# Fitting a helical minibinder to a putative Se/S carrier domain

The surface this binder covers is made of a short helix, a neighboring stretch of β-strands and the loops around them, with small hydrophobic patches set among polar and charged side chains. It belongs to a putative Se/S carrier protein-like domain-containing protein from Chloroflexota. Every structure and outcome here is a prediction, and none rests on a binding measurement.

Target sequence: MAKTFSVLLFHTSSHAIRAEKLLEEKGTACKLIPVPRHLSSDCGVCVRVRRQDRDKAEKLLEGAGVEVVEVHDL

Starting binder, 76 residues: SEFEKLKKEFLKKLSKIVKDVPENVKEKFYKYVIDYFLKQLKKDLEKGKLSIKEVKDNMDIMLEKALDIIEEIIKQ

Backbone model:
């Protein structure tokens, strides 16, 4: 429905925390949030970014060696 | 163990940070975020994927982010 945000899922909470700090450092607006309950995840937190920043965020994380497991547009 | 010592200190600090959070929200935060977080840190430490220093660093960041995460629980 609305495509305002995307969530990036990670293998562990440590990956999500590292990702959030990296994106903040690079100036990409993001938040560490609880994984939405309609999504299946191996950890309790994920990173939310603006939908327009999704591809940039994925690219930044890939370049830093932080693997994104799943991407979901909200 | 070193992990259990860090976990005790972490939980004590966390309880002070969230002392004024409504109980129903706090219960969701512990169940859906903190319990997963601690389980995963212990597992990664045991597998050698994280050092004890890295476990401590992750706990410190979670303490920093706790209220922001709780705010997102309230919004949802």
């Amino acid at each position: 429905m609305a495509k305002t945000f995307s969530v990036l899922l990670f293998h562990t909470s440590s990956h999500a925390i590292r990702a959030e700090k990296l994106l903040e450092e690079k100036g990409t607006a993001c938040k560490l949030i609880p994984v939405p309950r309609h999504l299946s995840s191996d950890c309790g937190v994920c990173v939310r970014v603006r939908r327009q920043d999704r591809d940039k965020a994925e690219k930044l994380l890939e370049g830093a060696g932080v693997e994104v497991v799943e991407v979901h547009d909200l | 163990s070193e992990f259990e010592k860090l976990k005790k200190e972490f939980l004590k600090k966390l309880s002070k940070i969230v002392k004024d959070v409504p109980e129903n929200v706090k219960e969701k935060f512990y169940k859906y975020v903190i319990d997963y977080f601690l389980k995963q840190l212990k597992k990664d430490l045991e597998k050698g994927k994280l050092s004890i220093k890295e476990v401590k660093d992750n706990m410190d960041i979670m303490l920093e982010k706790a209220l922001d995460i709780i705010e997102e629980i309230i919004k949802q």

The binder meets the target with its second and third helices. Each mutant is made from the current lead, the best design so far, and compared with it. All changes are in the binder.

## Helices 2 and 3 across the site

What happens when tyrosine 32 goes to histidine, isoleucine 61 to leucine, isoleucine 69 to valine and glutamate 72 to aspartate? Tyr32 rests against the target's Arg37, Ile61 against its Ile17, and Ile69 against its Leu32 and Pro34. Glu72 forms salt bridges with target Lys31 and Arg48.

Result: The combination is computed to be strongly unfavorable, and the binder cannot be placed reliably. Shorter side chains at 69 and 72 may fall short of their partners, but no single change can be blamed.

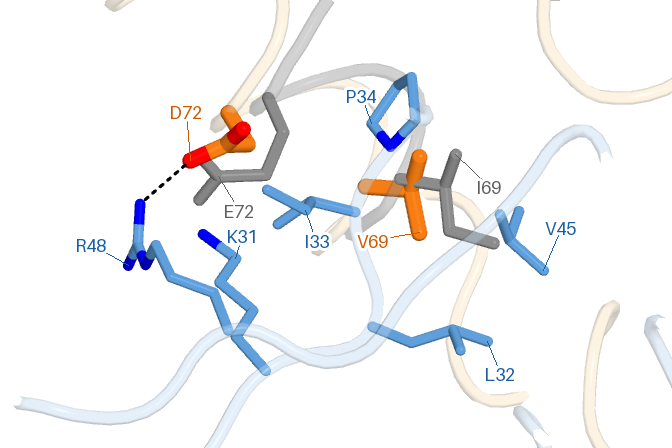
Glutamate 72 to aspartate and isoleucine 69 to valine near target Lys31, Leu32, Pro34 and Arg48, with old side chains gray, new ones orange and target residues blue. Each close-up shows one of several predicted models, with close polar atoms joined by dashes; the text counts only contacts that most of the models share.

How does leucine 41 to tyrosine fare? This helix 2 residue only grazes the target's Ser14.

Result: The calculation strongly disfavors it and finds no convincing complex. So light a contact does not explain the loss, though the ring may disturb the binder's own packing.

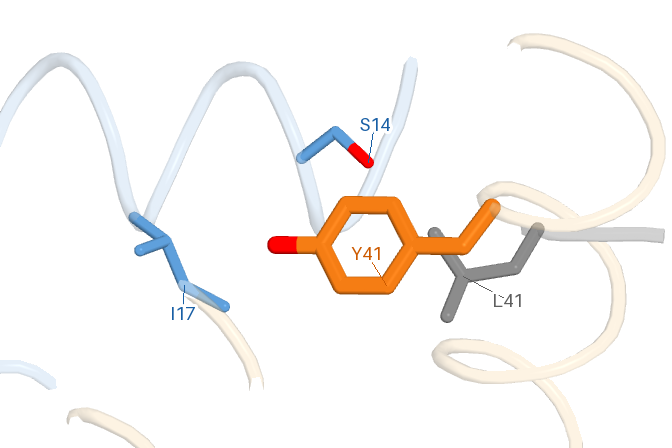
Leucine 41 to tyrosine beside target Ser14 and Ile17.

What does glutamine 40 to lysine do? From helix 2, Gln40 hydrogen-bonds to the target's Ser13 side chain and to the backbone of its Ser13 and Asp42, while touching Thr12 and Cys43.

Result: This is predicted to be highly damaging, leaving the binding mode uncertain. Lysine's side chain cannot accept hydrogen bonds, which may be what this spot requires.

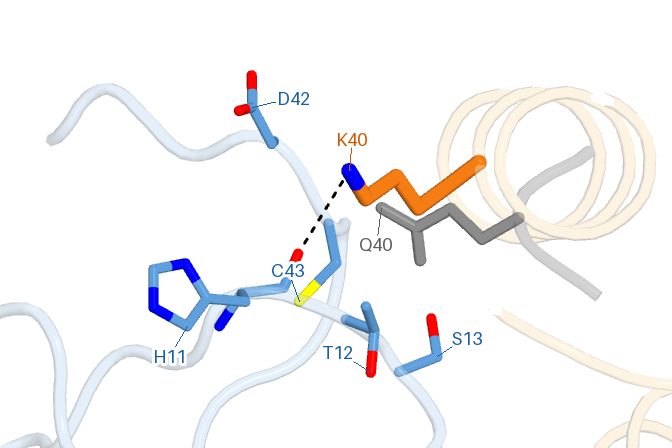
Glutamine 40 to lysine near target Thr12, Ser13, Asp42 and Cys43.

What about leucine 41 to phenylalanine, lysine 65 to serine, glutamate 72 to arginine and isoleucine 73 to phenylalanine together? Leu41 brushes target Ser14, and Ile73 lies on target Pro34. Lys65 pairs with the target's Glu20 and Glu24, and Glu72 with its Lys31 and Arg48.

Result: The set is heavily disfavored by the calculation, with no dependable pose. Removing one charge and reversing another plausibly breaks both groups of salt bridges, although the new rings could also contribute.

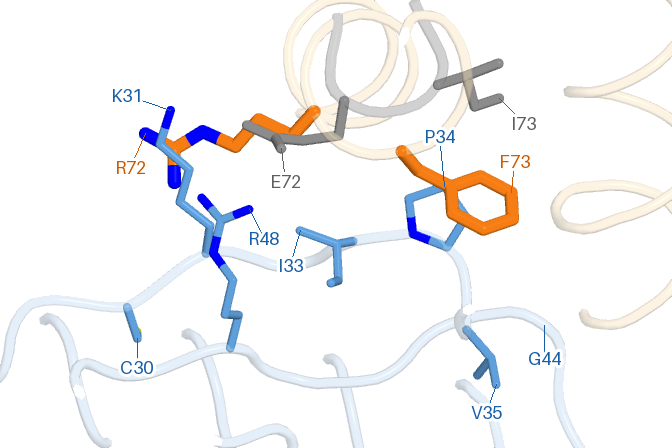
Glutamate 72 to arginine and isoleucine 73 to phenylalanine, overlaid on the earlier pose near target Lys31, Pro34 and Arg48.

How does the design respond to methionine 62 to tyrosine? Met62, on helix 3, makes only glancing contact with the target's Ile17.

Result: The change is computed to be very unfavorable, and no clear docking emerges. A rigid ring may not fit where flexible methionine does, but the contacts do not settle this.

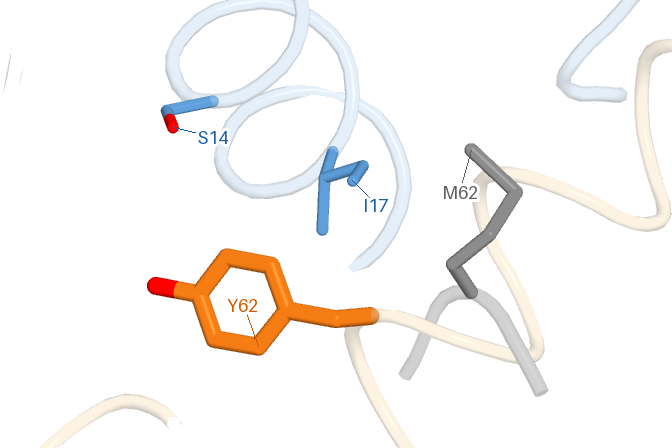
Methionine 62 to tyrosine, overlaid on the earlier pose beside target Ser14 and Ile17.

## Between the target's Ser13 and Pro34

What follows from glutamine 40 to glutamate? The original amide sits between the target's Thr12 and Cys43, hydrogen-bonding to its Ser13 and the Asp42 backbone.

Result: The calculation favors this mutant, which becomes the current lead. Glu40 keeps the Thr12 contact and the bonds to Ser13's side chain and backbone, while letting go of Asp42 and Cys43. Ser13 begins a target helix, where exposed backbone NH groups tend to welcome negative charge. That could explain why glutamate suits the position and lysine does not.

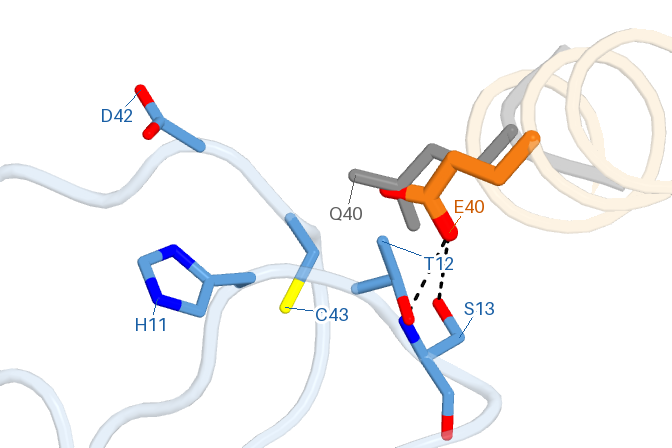
Glutamine 40 to glutamate near target Thr12, Ser13, Asp42 and Cys43.

What is the effect of isoleucine 69 to arginine? Ile69 reaches from helix 3 onto the target's Leu32 and Pro34.

Result: It is predicted to be severely damaging, and the complex is no longer modelled with confidence. A long, charged side chain is probably a poor match for this hydrophobic patch.

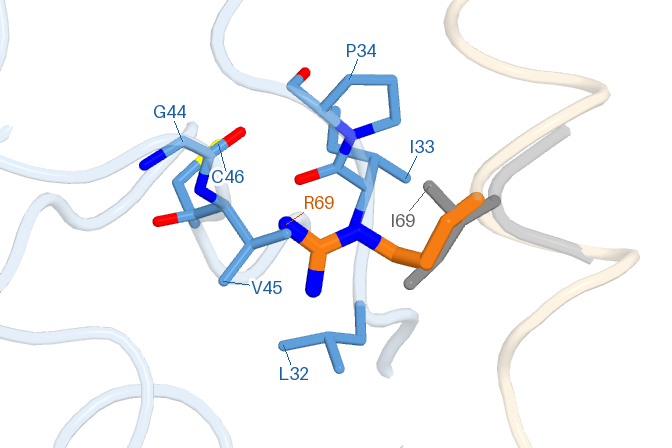
Isoleucine 69 to arginine, overlaid on the earlier pose near target Leu32, Pro34 and Val45.

Does tyrosine 32 to phenylalanine, which removes just a hydroxyl, matter? In the current lead, this helix 2 tyrosine only skims the target's Arg37 and Gly44.

Result: The change is computed to be unfavorable. Phe32 settles against target Ser13, Gly44 and Val45, and the binder's Met62 gains contact with target Ile17. However, the binder's Val33 leaves target Val45, Ile69 leaves target Pro34, and Glu72 loses its salt bridge to target Lys31. The ring seems to gain its contacts by shifting the binder away from more useful ones.

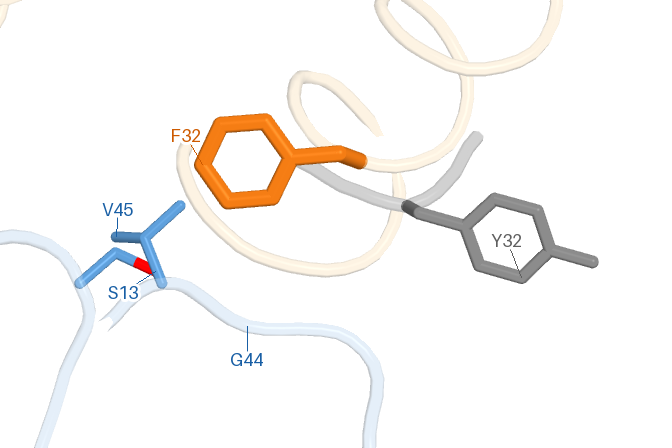
Tyrosine 32 to phenylalanine near target Ser13, Gly44 and Val45, with the old binder overlaid on the new pose.

## Along the target's helix

Where does isoleucine 61 to threonine lead? Ile61, on helix 3, leans on the target's Ile17.

Result: This one is predicted to be advantageous and is carried forward alongside Glu40. Thr61 still touches Ile17 and adds packing and a hydrogen bond with target Lys21. Threonine's methyl and hydroxyl appear to suit this border between nonpolar and polar surface.

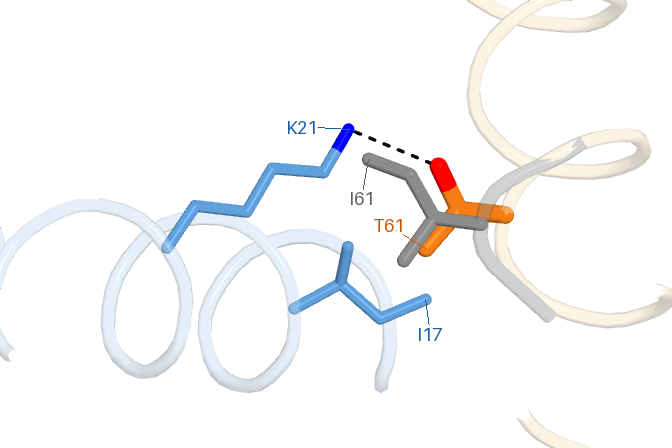
Isoleucine 61 to threonine beside target Ile17 and Lys21.

What if the same kind of side chain goes one turn earlier, with asparagine 58 to threonine? Asn58 hydrogen-bonds to the target's Ser14.

Result: The calculation disfavors it. Thr58 touches Ser14 without the hydrogen bond, and the bond from Thr61 to target Lys21 also disappears. Asparagine's longer reach may help hold helix 3 in position.

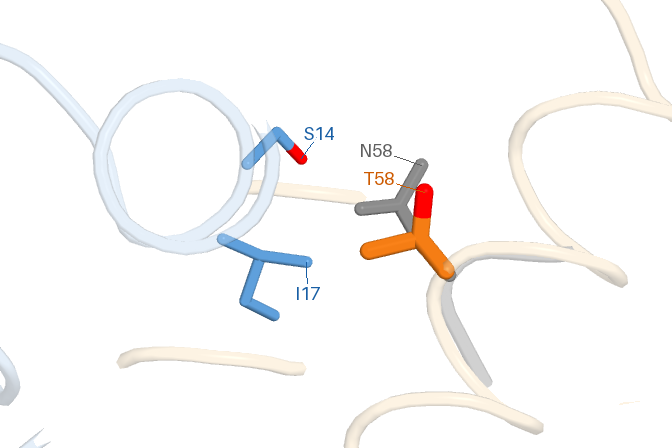
Asparagine 58 to threonine beside target Ser14 and Ile17.

How about aspartate 44 to glutamate? Asp44, on helix 2, only just reaches the target's Thr12.

Result: The mutant is computed to be strongly unfavorable, so the current lead keeps Asp44. Yet Glu44 lies against Thr12 and hydrogen-bonds to target Thr12 and Ser14, and the binder's Asn58 gains contact with target Ile17. These added contacts do not account for the outcome.

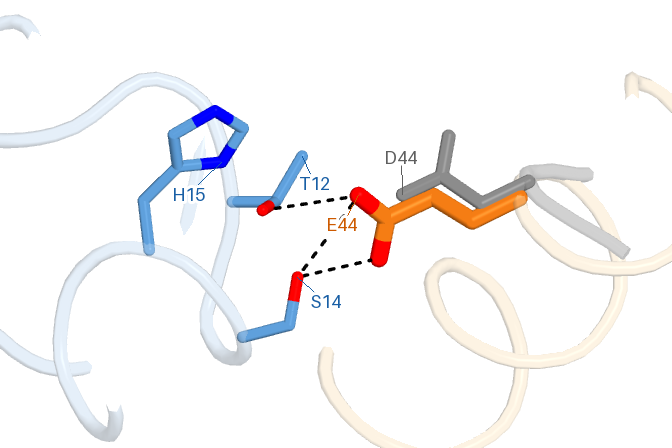
Aspartate 44 to glutamate near target Thr12, Ser14 and His15.

## The target's strands and adjoining loops

What comes of combining tyrosine 32 to tryptophan, glutamate 40 to methionine, aspartate 44 to asparagine and glutamate 72 to glutamine? Tyr32 now touches target Cys43 and shares a backbone hydrogen bond with target Gly44. Glu40 bonds to the target's Ser13, Asp44 grazes its Thr12, and Glu72 bridges its Lys31 and Arg48.

Result: Together they are predicted to be highly damaging, with no trustworthy pose. Losing the polar anchors at 40 and 72 is a plausible cause, but the four effects cannot be separated.

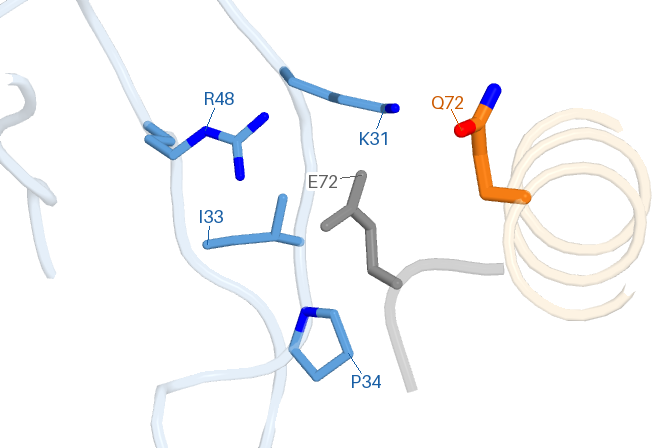
Glutamate 72 to glutamine, overlaid on the earlier pose near target Lys31, Ile33, Pro34 and Arg48.

What does isoleucine 69 to alanine do? The isoleucine covers the target's Leu32 and Pro34.

Result: The calculation strongly disfavors it and gives no reliable placement. Alanine is probably too small to cover the patch. Taken with the arginine mutant, this suggests that position 69 needs both bulk and nonpolar character.

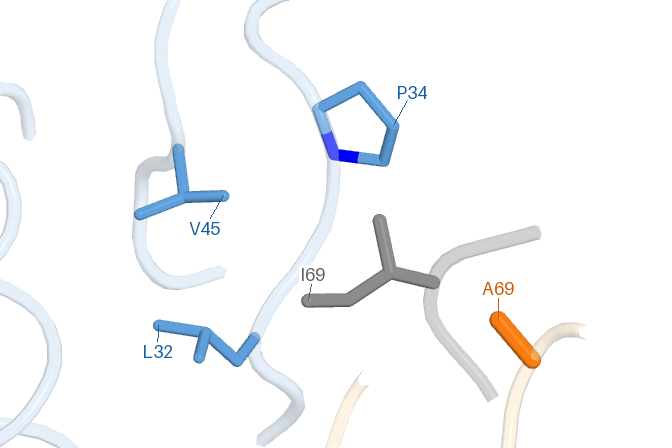
Isoleucine 69 to alanine, overlaid on the earlier pose near target Leu32, Pro34 and Val45.

And glutamate 72 to asparagine? Near the end of helix 3, Glu72 lies across the target's Lys31, Ile33 and Pro34, with salt bridges to its Lys31 and Arg48.

Result: This is computed to be very unfavorable. Asn72 retains only the Ile33 contact. The binder's Lys75 is no longer close to the like-charged target Lys31, but that evidently does not compensate. Glutamate's charge and length probably both matter, consistent with the mutants that carry aspartate, arginine or glutamine here among other changes.

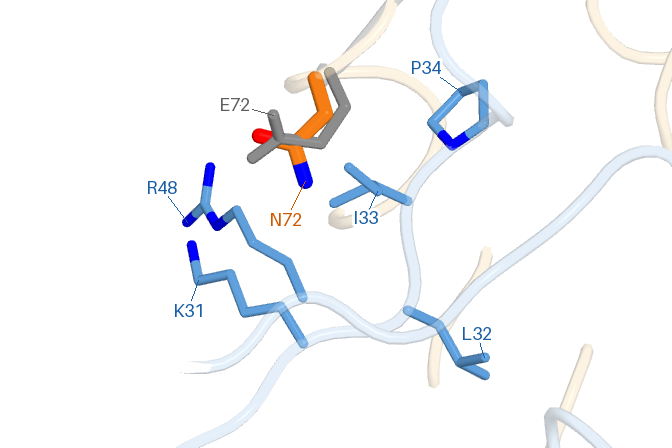
Glutamate 72 to asparagine near target Lys31, Ile33, Pro34 and Arg48.

## Helix 2 opposite the target's Cys43 and Gly44

What happens with tyrosine 36 to leucine? The Tyr36 ring presses against the target's Cys43 and Gly44.

Result: The change is favored by the calculation and joins Glu40 and Thr61 in the current lead. Leu36 only brushes the same residues, so extra contact is not the explanation. A smaller side chain may let helix 2 sit more comfortably against this loop.

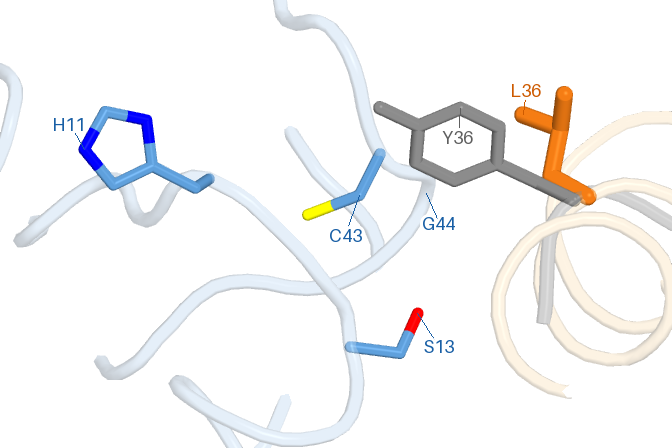
Tyrosine 36 to leucine near target Ser13, Cys43 and Gly44.

How do tyrosine 32 to valine, leucine 36 to proline, aspartate 44 to glutamate and aspartate 57 to glutamate behave together? Tyr32 lightly touches target Gly44, Leu36 target Cys43 and Gly44, and Asp44 target Thr12. Asp57 has no lasting contact with the target.

Result: The combination is predicted to be advantageous, and all four changes are kept. Val32 still grazes Gly44, while Pro36 and Glu57 make no stable target contact. Glu44 hydrogen-bonds to target Thr12 and Ser14, and the binder's Gln76 gains a bond to the target's Pro34 backbone. Glu44 made the same bonds when it was strongly disfavored alone, so its effect appears to depend on its surroundings. Less bulk at 32 and 36 may help, but no one change can take the credit.

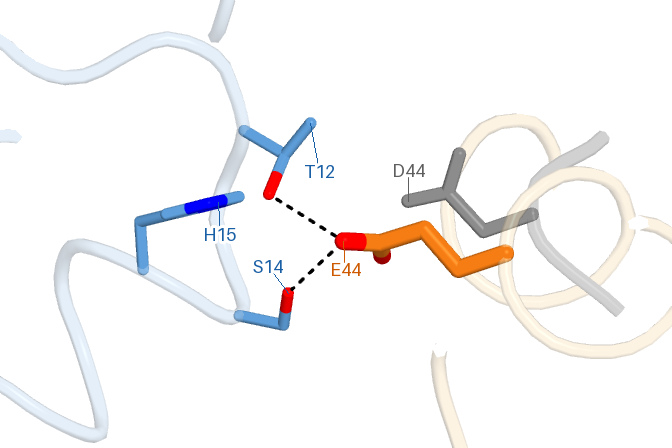
Aspartate 44 to glutamate near target Thr12, Ser14 and His15.

## The interface as a whole

That mutant is the best overall. It differs from the start by Val32, Pro36, Glu40, Glu44, Glu57 and Thr61, and is computed to be far more favorable, with a confidently modelled interface.

Final binder: SEFEKLKKEFLKKLSKIVKDVPENVKEKFYKVVIDPFLKELKKELEKGKLSIKEVKENMDTMLEKALDIIEEIIKQ

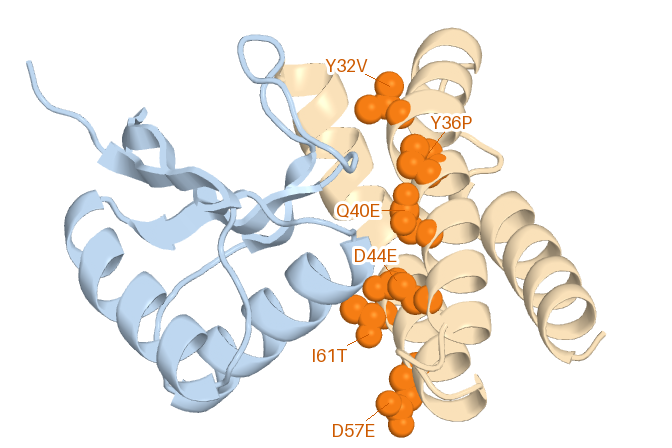
The final complex, with the target pale blue, the binder pale orange and side chains that differ from the start as orange spheres.

On helix 3, the predictions favor a substantial hydrophobic residue, Ile69, over the target's Leu32 and Pro34, with Ile73 beside it. They favor matching charges on either side: Glu72 for target Lys31 and Arg48, and Lys65 for target Glu20 and Glu24, although positions 65 and 73 are never changed alone. Near the target's Ser14 and Ile17, the small polar residues Asn58 and Thr61 are preferred.

On helix 2, Val33 and Phe37 cover target Val45 and Ser13. The predictions favor glutamate at 40, next to target Thr12, and less bulk than tyrosine at 36. Val32, Pro36, Glu44 and Glu57 are supported only as a group. The final model no longer shows the hydrogen bonds seen earlier from binder positions 40, 58 and 61, so those explanations remain tentative.

The predictions argue against lysine at 40, tyrosine at 41 or 62, phenylalanine at 32, a tiny or charged residue at 69, and giving up the glutamate at 72. Overall, they favor keeping the hydrophobic patch covered and its flanking charges paired over simply adding contacts.